Reading a Helical Binder Against FlgB, One Mutation at a Time

The target is FlgB, a rod protein of the bacterial flagellar basal body, here from an alphaproteobacterium and possibly only one domain of it: MGADRLFGMHGTALQLRSQRLSMLASNIANAATPGYKARDLDFDKAMQRVQGGDSLDAALGDNAGYRVPLQPSMDGNTVELSTEQTLFAENAIGYSTTLSFLEGRVATLTRAIKGE
The starting binder is a 93-residue miniprotein: MSRREARALAKMVAAVFVGGRPGRPTEEHEEGALRMIDEIERSPGLSEDEVMDRLIEIYHEAFADVPDPHSDEQVRLLLAPVFRVVREKARAQ

Computed backbone of the complex, before any changes:
């Protein structure tokens, strides 16, 4: 197992979660914007596509989409603020966890290379 | 962006830094996160890196009581999408 395979999978997760954080932050920032359509990324399906050999761009393109609202609003805005806040927090934890793990792996490899 | 939108985003940022359970941040945490958003909005001529240095200082002041704090690099990476959204919204106004 090479280091690039291990970093590649965690690097992919960071990229997908970063894209998702941007979408969710934009939804929250537009919760009062008439006609705004909330977007999200299906992180699990996108990860499965990349693990199955698809490119990151294909996985993003096929698994990003508009959220179907549970309750239509009068102004056409599909943002459900409590949902966006929950998903943002969950995705941010996943991002932080993956980043902390990857930072630890780099430090371990650096020590091994130096022979200390 | 509107004050209501800014406060909603600030609540989210605070929840992330406290440990990811909604409803756990204090009012001081939420005000600290709002200071971050205000700093982004009030510094349109500064680069992302220059603003981030200021946001990291606010993080250390406002979230000092949180156990197992994020590193400066983690804070920077978590705030990067927030920074870009706030800047895009400010440009549109």
């Amino acid at each position: 197992m090479g280091a690039d395979r291990l970093f590649g999978m965690h690097g992919t997760a960071l990229q997908l979660r970063s894209q998702r954080l941007s979408m969710l932050a934009s939804n929250i920032a537009n919760a009062a914007t008439p006609g705004y359509k909330a977007r999200d990324l299906d992180f699990d399906k996108a990860m499965q596509r990349v693990q199955g050999g698809d490119s990151l761009d294909a996985a993003l393109g096929d698994n990003a989409g508009y959220r179907v609202p549970l309750q239509p609003s009068m102004d056409g805005n599909t943002v459900e603020l409590s949902t966006e806040q929950t998903l943002f927090a969950e995705n941010a934890i996943g991002y932080s966890t993956t980043l902390s793990f990857l930072e630890g792996r780099v430090a371990t490899l650096t020590r091994a290379i130096k022979g200390e | 962006m509107s004050r209501r939108e800014a406060r909603a985003l600030a609540k989210m940022v605070a929840a992330v830094f406290v440990g990811g359970r909604p409803g756990r941040p204090t009012e001081e945490h939420e005000e600290g996160a709002l200071r971050m958003i205000d700093e982004i909005e009030r510094s349109p001529g500064l680069s992302e890196d220059e603003v981030m240095d200021r946001l990291i200082e606010i993080y250390h002041e406002a979230f000092a009581d949180v156990p197992d704090p994020h590193s400066d690099e983690q804070v920077r990476l978590l705030l990067a999408p927030v920074f870009r959204v706030v800047r895009e919204k400010a440009r549109a106004q």

The site on the target is built from two helical stretches, roughly Ser18 to Asn30 and Leu81 to Glu103, with a short loop at Ala31 to Thr33. Much of it is greasy or small: leucines, isoleucines, alanines, Phe88 and Tyr95. Polar groups sit towards the edges. The binder meets it with its helix 1 and helix 4. Helix 1 lays Leu9, Met12 and Val16 along the greasy surface, while helix 4 brings Leu77, Leu78 and Pro81, and its Lys89 reaches polar groups near the loop. Both the structures and the verdicts on binding are computed, the latter from a predicted interface score, and nothing here is measured. Each variant is compared with the baseline, the best design so far.

The first variant carries Glu73 to Lys on the binder's helix 4. Glu73 only grazes the target's Glu103. A quick pass suggests the mutation is neutral for predicted binding, so the baseline stays. Lys73 also just grazes Glu103, and the binder's Met12 loses its contact with the target's Ile28. Reversing the charge beside an acidic residue could help in principle, but the contact is probably too slight to matter.

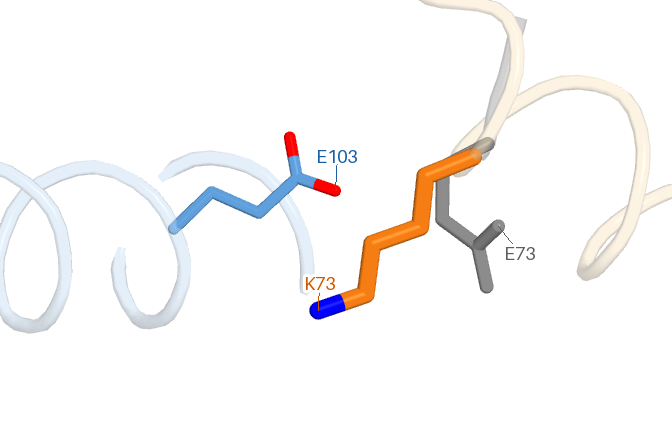
Binder Glu73 to Lys near the target's Glu103, with the old side chain gray, the new one orange and the target blue. Dashes in these pictures mark polar contacts in a single prediction; the text goes by what most predictions agree on, which may be fewer bonds.

The next variant combines Val13 to Ile on helix 1 with Ala92 to Gln near the end of helix 4. Neither old residue holds a steady contact with the target. Engineered into the baseline, the pair is predicted to tighten binding, and it becomes the new baseline. The new residues make no steady contact either, and Met12 again loses Ile28. The contacts do not explain the gain, and the two mutations cannot be separated.

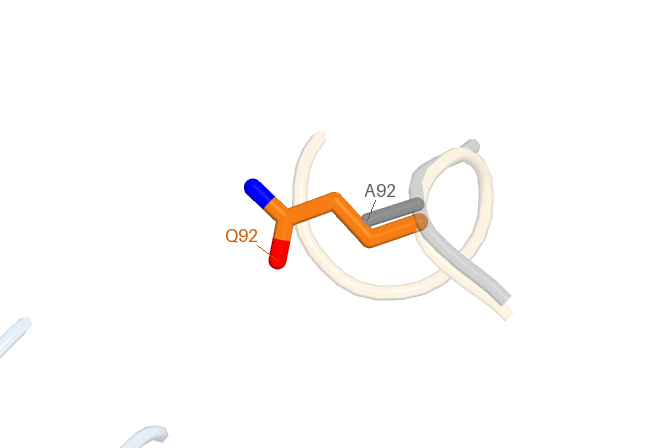
Binder Ala92 to Gln, with no target residue close enough to be drawn.

Pro81 to Ser comes next, on helix 4. Pro81 rests against the target's Leu21 and Ser22. In this model, the mutation appears to leave the binder worse at binding the target, and the baseline stays. The variant's placement is too uncertain for new contacts to be read. A likely reason is that small, polar serine offers Leu21 less greasy surface than proline.

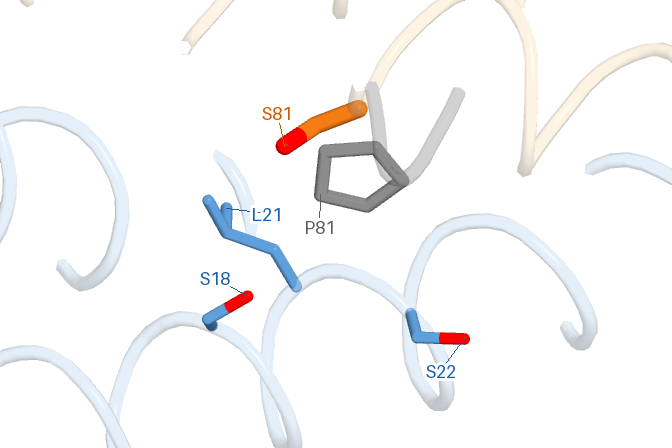
Binder Pro81 to Ser, laid onto the earlier design's pose, near the target's Ser18, Leu21 and Ser22.

Another variant pairs Glu5 to Lys on helix 1 with Pro81 to Gln. Glu5 lies against the target's Ala29, Asn30 and Ala32, and its side chain hydrogen-bonds to the backbone of Ala31 and Ala32; Pro81 touches Leu21 and Ser22 as before. It would seem that the pair leaves predicted affinity far lower, so it is dropped. Again the model gives no dependable placement. Lysine reverses the charge at position 5 and glutamine puts a polar group against Leu21; either could hurt, and this variant cannot say which does.

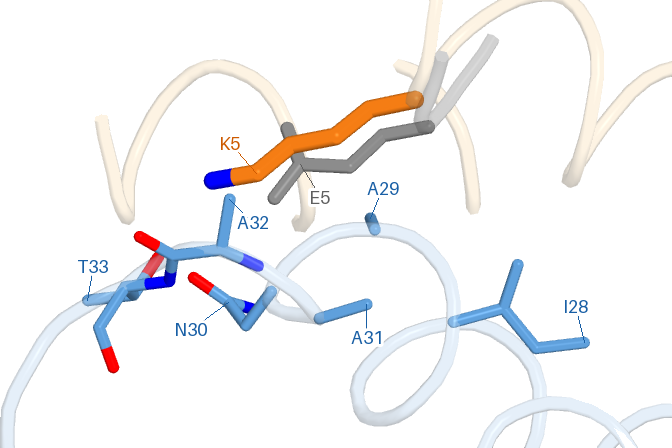
Binder Glu5 to Lys, laid onto the earlier design's pose, near the target's Ile28, Ala29, Asn30, Ala31, Ala32 and Thr33.

Leu77 to Met changes a helix 4 residue that packs between the target's Tyr95 and Leu99. The mutation may render the binder about equally potent in the prediction, and the baseline is kept. Met77 still covers Leu99 but gives up Tyr95. Both side chains are greasy and similar in size, which probably explains the tolerance.

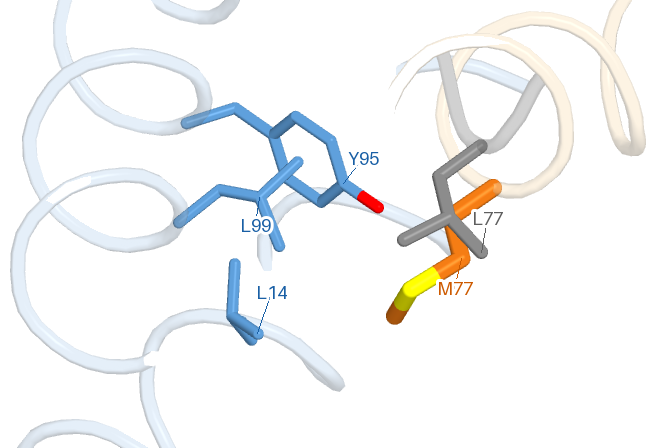
Binder Leu77 to Met near the target's Leu14, Tyr95 and Leu99.

Arg4 to Ala trims a long, charged side chain on helix 1 that makes only passing contact with the target's Leu81. A quick pass predicts no real change in binding, and the baseline stays. Ala4 makes no steady contact, so the arginine was probably contributing little.

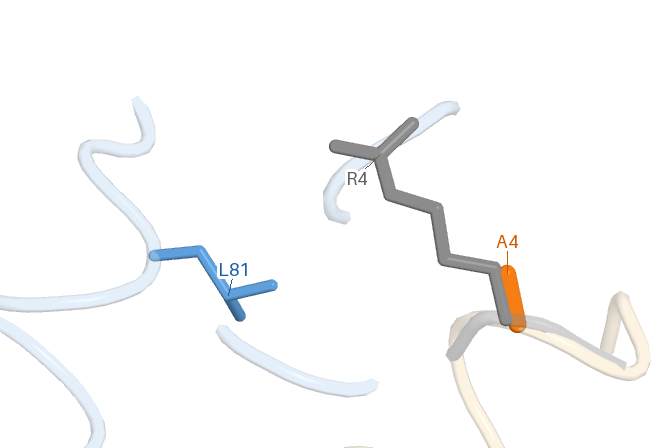
Binder Arg4 to Ala near the target's Leu81.

Position 73 returns, now as Glu73 to Leu. In the current baseline, Glu73 has no steady contact with the target. Engineered in, leucine is predicted to tighten binding by a large margin, and this variant becomes the baseline. Leu73 merely brushes the target's Glu103, so the contacts do not account for so large a gain. Losing the negative charge cannot be the whole story, since lysine removed it too without benefit; leucine's greasy character may matter more.

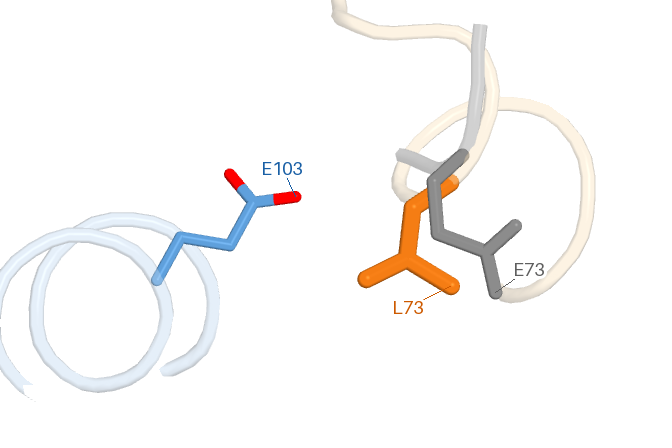
Binder Glu73 to Leu near the target's Glu103.

Phe83 to Ile swaps an aromatic side chain on helix 4 that does not touch the target steadily. In this model, the mutation appears to leave the binder far worse at binding the target, and it is not kept. Ile83 makes no steady contact either, though nearby Pro81 loses its hold on the target's Leu21. Perhaps the bulky phenylalanine supports the binder's own fold, but the contacts do not show this.

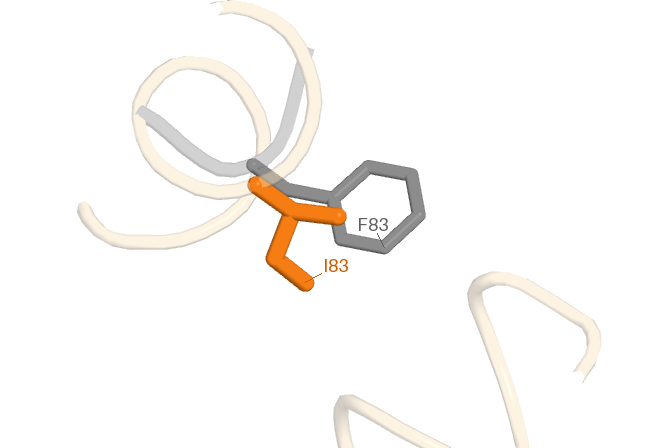
Binder Phe83 to Ile, with no target residue close enough to be drawn.

Met12 to Ala shortens a side chain in the middle of helix 1, where Met12 packs on the target's Gln85, Phe88 and Ala89. It would seem that this mutation leaves predicted affinity higher, and the variant becomes the baseline. Ala12 still meets Gln85 and Phe88. Around it, the binder's Val16 gains Ala89, Leu78 gains Ala92 and Val82 gains Phe88, while Gln74 loses its contacts with Glu103. The smaller side chain may let its greasy neighbors settle closer.

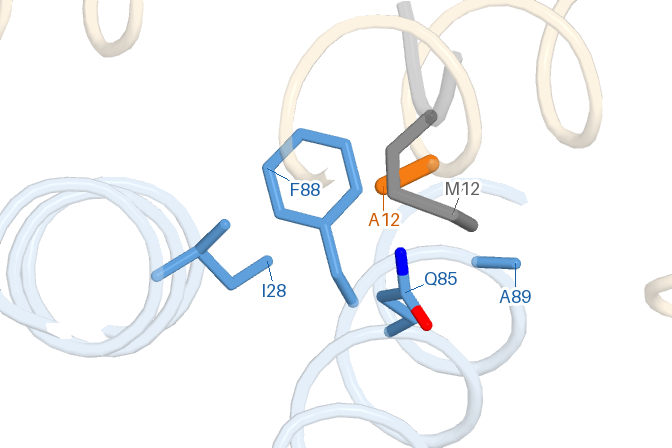
Binder Met12 to Ala near the target's Ile28, Gln85, Phe88 and Ala89.

A double variant joins Val16 to Leu on helix 1 with Lys89 to His on helix 4. Val16 packs on the target's Phe88, Ala89 and Ala92; Lys89 lies against Asn30 and hydrogen-bonds to Asn30 and Thr33. Together they may render the binder less potent by prediction, and the baseline stays. Leu16 gives up Ala89, and His89 shifts to Ala29 and its backbone. The binder's His70 gains a hydrogen bond to Ser96, without rescuing the variant. Histidine is shorter than lysine, which may explain the lost polar partners, but the mutations were not tested apart.

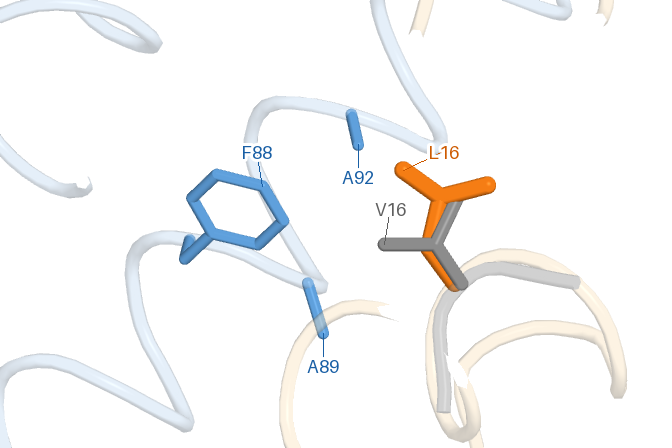
Binder Val16 to Leu near the target's Phe88, Ala89 and Ala92.

Glu5 to Ser revisits the helix 1 residue that packs along Ala29 to Ala32 and hydrogen-bonds to the backbone of Ala31 and Ala32. A quick pass finds it neutral for predicted binding, and the baseline stays. Ser5 keeps only Ala29. Glutamate's hydrogen bonds may be worth little overall, perhaps because a charged group pays a price for leaving water.

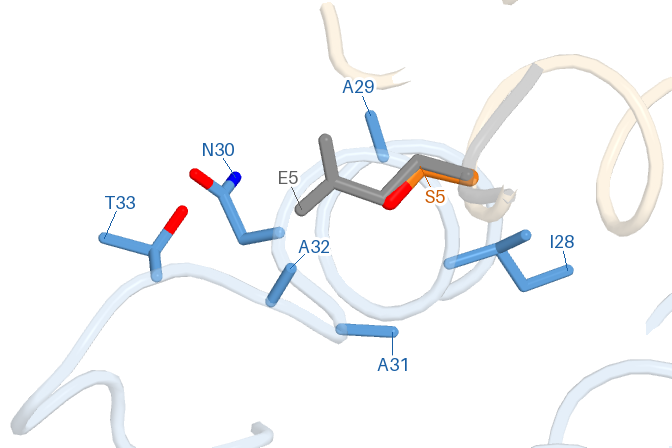
Binder Glu5 to Ser near the target's Ile28, Ala29, Asn30, Ala31, Ala32 and Thr33.

Ala15 to Met enlarges a helix 1 residue that just grazes the target's Ala89. Engineered into the baseline, the mutation is predicted to preserve binding, and it is not carried forward. Met15 packs on Gln85 and Ala89, yet more contact brings no predicted gain. Holding a flexible side chain in place may cancel the benefit.

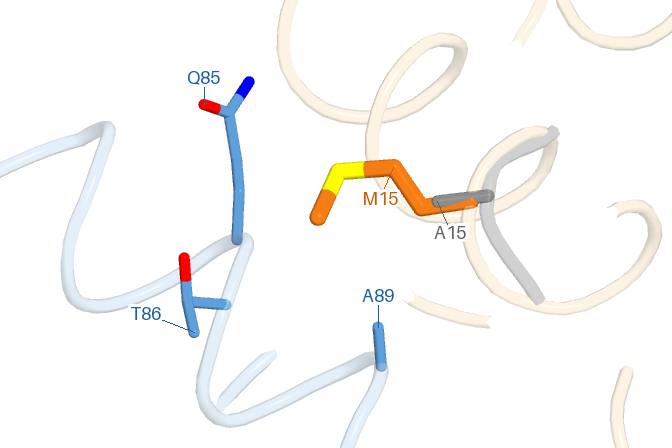
Binder Ala15 to Met near the target's Gln85, Thr86 and Ala89.

Met1 to Ile, in the starting loop, is paired with Leu78 to Ile on helix 4. Met1 packs on the target's Ala29, and Leu78 on Ala92 and Tyr95. In this model, the pair appears to leave the binder worse at binding the target, so the baseline stays. Ile1 and Ile78 both make only loose contact, although His70 gains a hydrogen bond to Ser96. Isoleucine is as greasy as leucine but differently branched, so shape may be the issue at position 78; the pairing leaves that open.

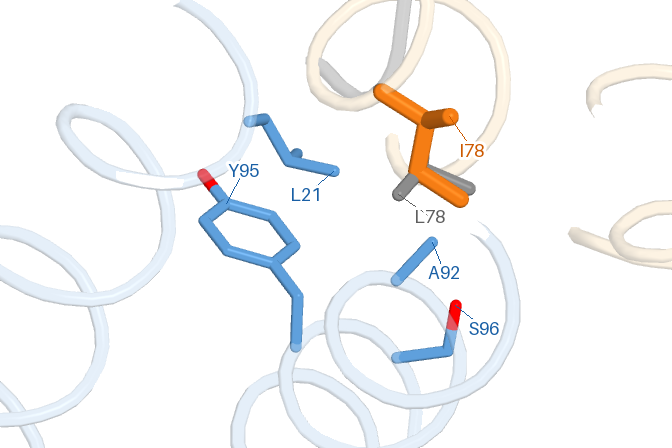
Binder Leu78 to Ile near the target's Leu21, Ala92, Tyr95 and Ser96.

His70 to Pro alters a binder loop residue that lightly touches the target's Ser96. It would seem that predicted affinity stays where it was, and so does the baseline. Pro70 has no steady contact, while the binder's Ile13 picks up Phe88. The slight touch on Ser96 was probably not worth much.

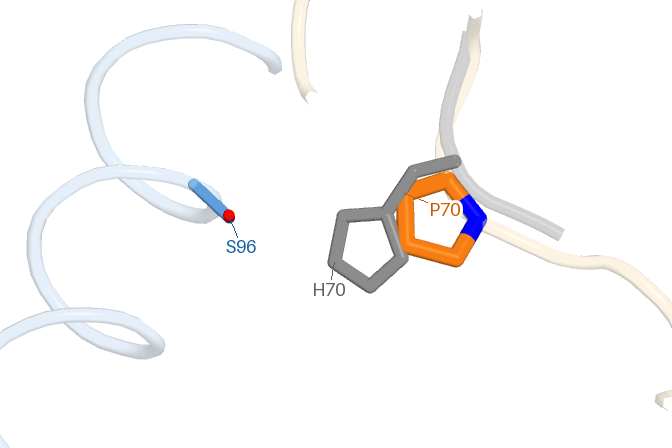
Binder His70 to Pro near the target's Ser96.

Leu78 to Val is combined with Lys89 to Tyr, both on helix 4. Leu78 packs on the target's Ala92 and Tyr95; Lys89 lies against Asn30 and hydrogen-bonds to Asn30 and Thr33. The pair may render the binder far less potent, the model predicts, and it is dropped. Val78 has only weak contact with Tyr95 and Ser96, and Tyr89 packs on Ala29 and Asn30 without the hydrogen bonds. Valine is smaller than leucine and may fill the space poorly, but the blame cannot be divided.

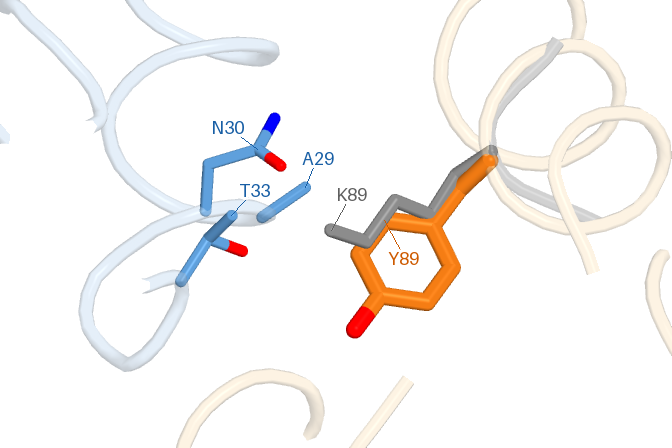
Binder Lys89 to Tyr near the target's Ala29, Asn30 and Thr33.

Leu9 to Val on helix 1 is joined by Val82 to Ile on helix 4. Leu9 packs on the target's Ala25 and Ile28, and Val82 on Phe88. A quick pass suggests the pair hurts predicted binding, and the baseline stands. Val9 trades Ala25 for Ala29, and Ile82 keeps Phe88. Elsewhere, Glu5 swaps its bond to the Ala31 backbone for one to Thr33, Leu73 gains Glu103, Lys89 gains Ala29 and Val85 loses Ser22. The shorter valine may reach the groove less well, though the mutations remain unseparated.

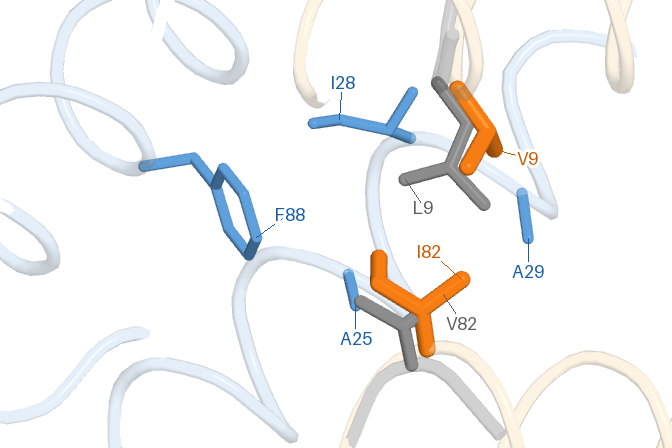
Binder Leu9 to Val and Val82 to Ile near the target's Ala25, Ile28, Ala29 and Phe88.

The overall best is therefore the starting binder with Met12 to Ala, Val13 to Ile, Glu73 to Leu and Ala92 to Gln, predicted to bind far better than the start: MSRREARALAKAIAAVFVGGRPGRPTEEHEEGALRMIDEIERSPGLSEDEVMDRLIEIYHEAFADVPDPHSDLQVRLLLAPVFRVVREKARQQ

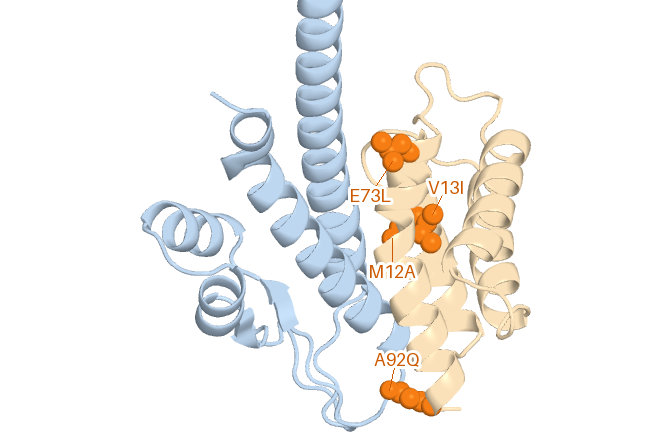
The whole final complex, with the target pale blue, the binder pale orange and the side chains that differ from the start as orange spheres.

What does this target want from a binder? The predictions favor a greasy, closely fitted center. On helix 1, Leu9 and Val16 cover Ala25, Ile28, Phe88 and the nearby alanines, with a small Ala12 between them. On helix 4, Leu77 and Leu78 meet Tyr95 and its neighbors, and Pro81 covers Leu21. Position 77 accepts methionine, but changes at 9, 16 and 78 appear only in losing pairs, so keeping those residues is prudent rather than proven. Pro81 has firmer support, because serine alone lowers the prediction.

At the polar edge, Lys89 suits Asn30 and Thr33, and both replacements came in losing pairs. Glu5 looks less essential, since serine is tolerated; lysine there was tried only beside a change at Pro81. Leucine is strongly favored at 73, where lysine did nothing. Avoid replacing Phe83 with isoleucine, even though it does not touch the target, and do not assume that extra contact, as with Met15, means better predicted binding.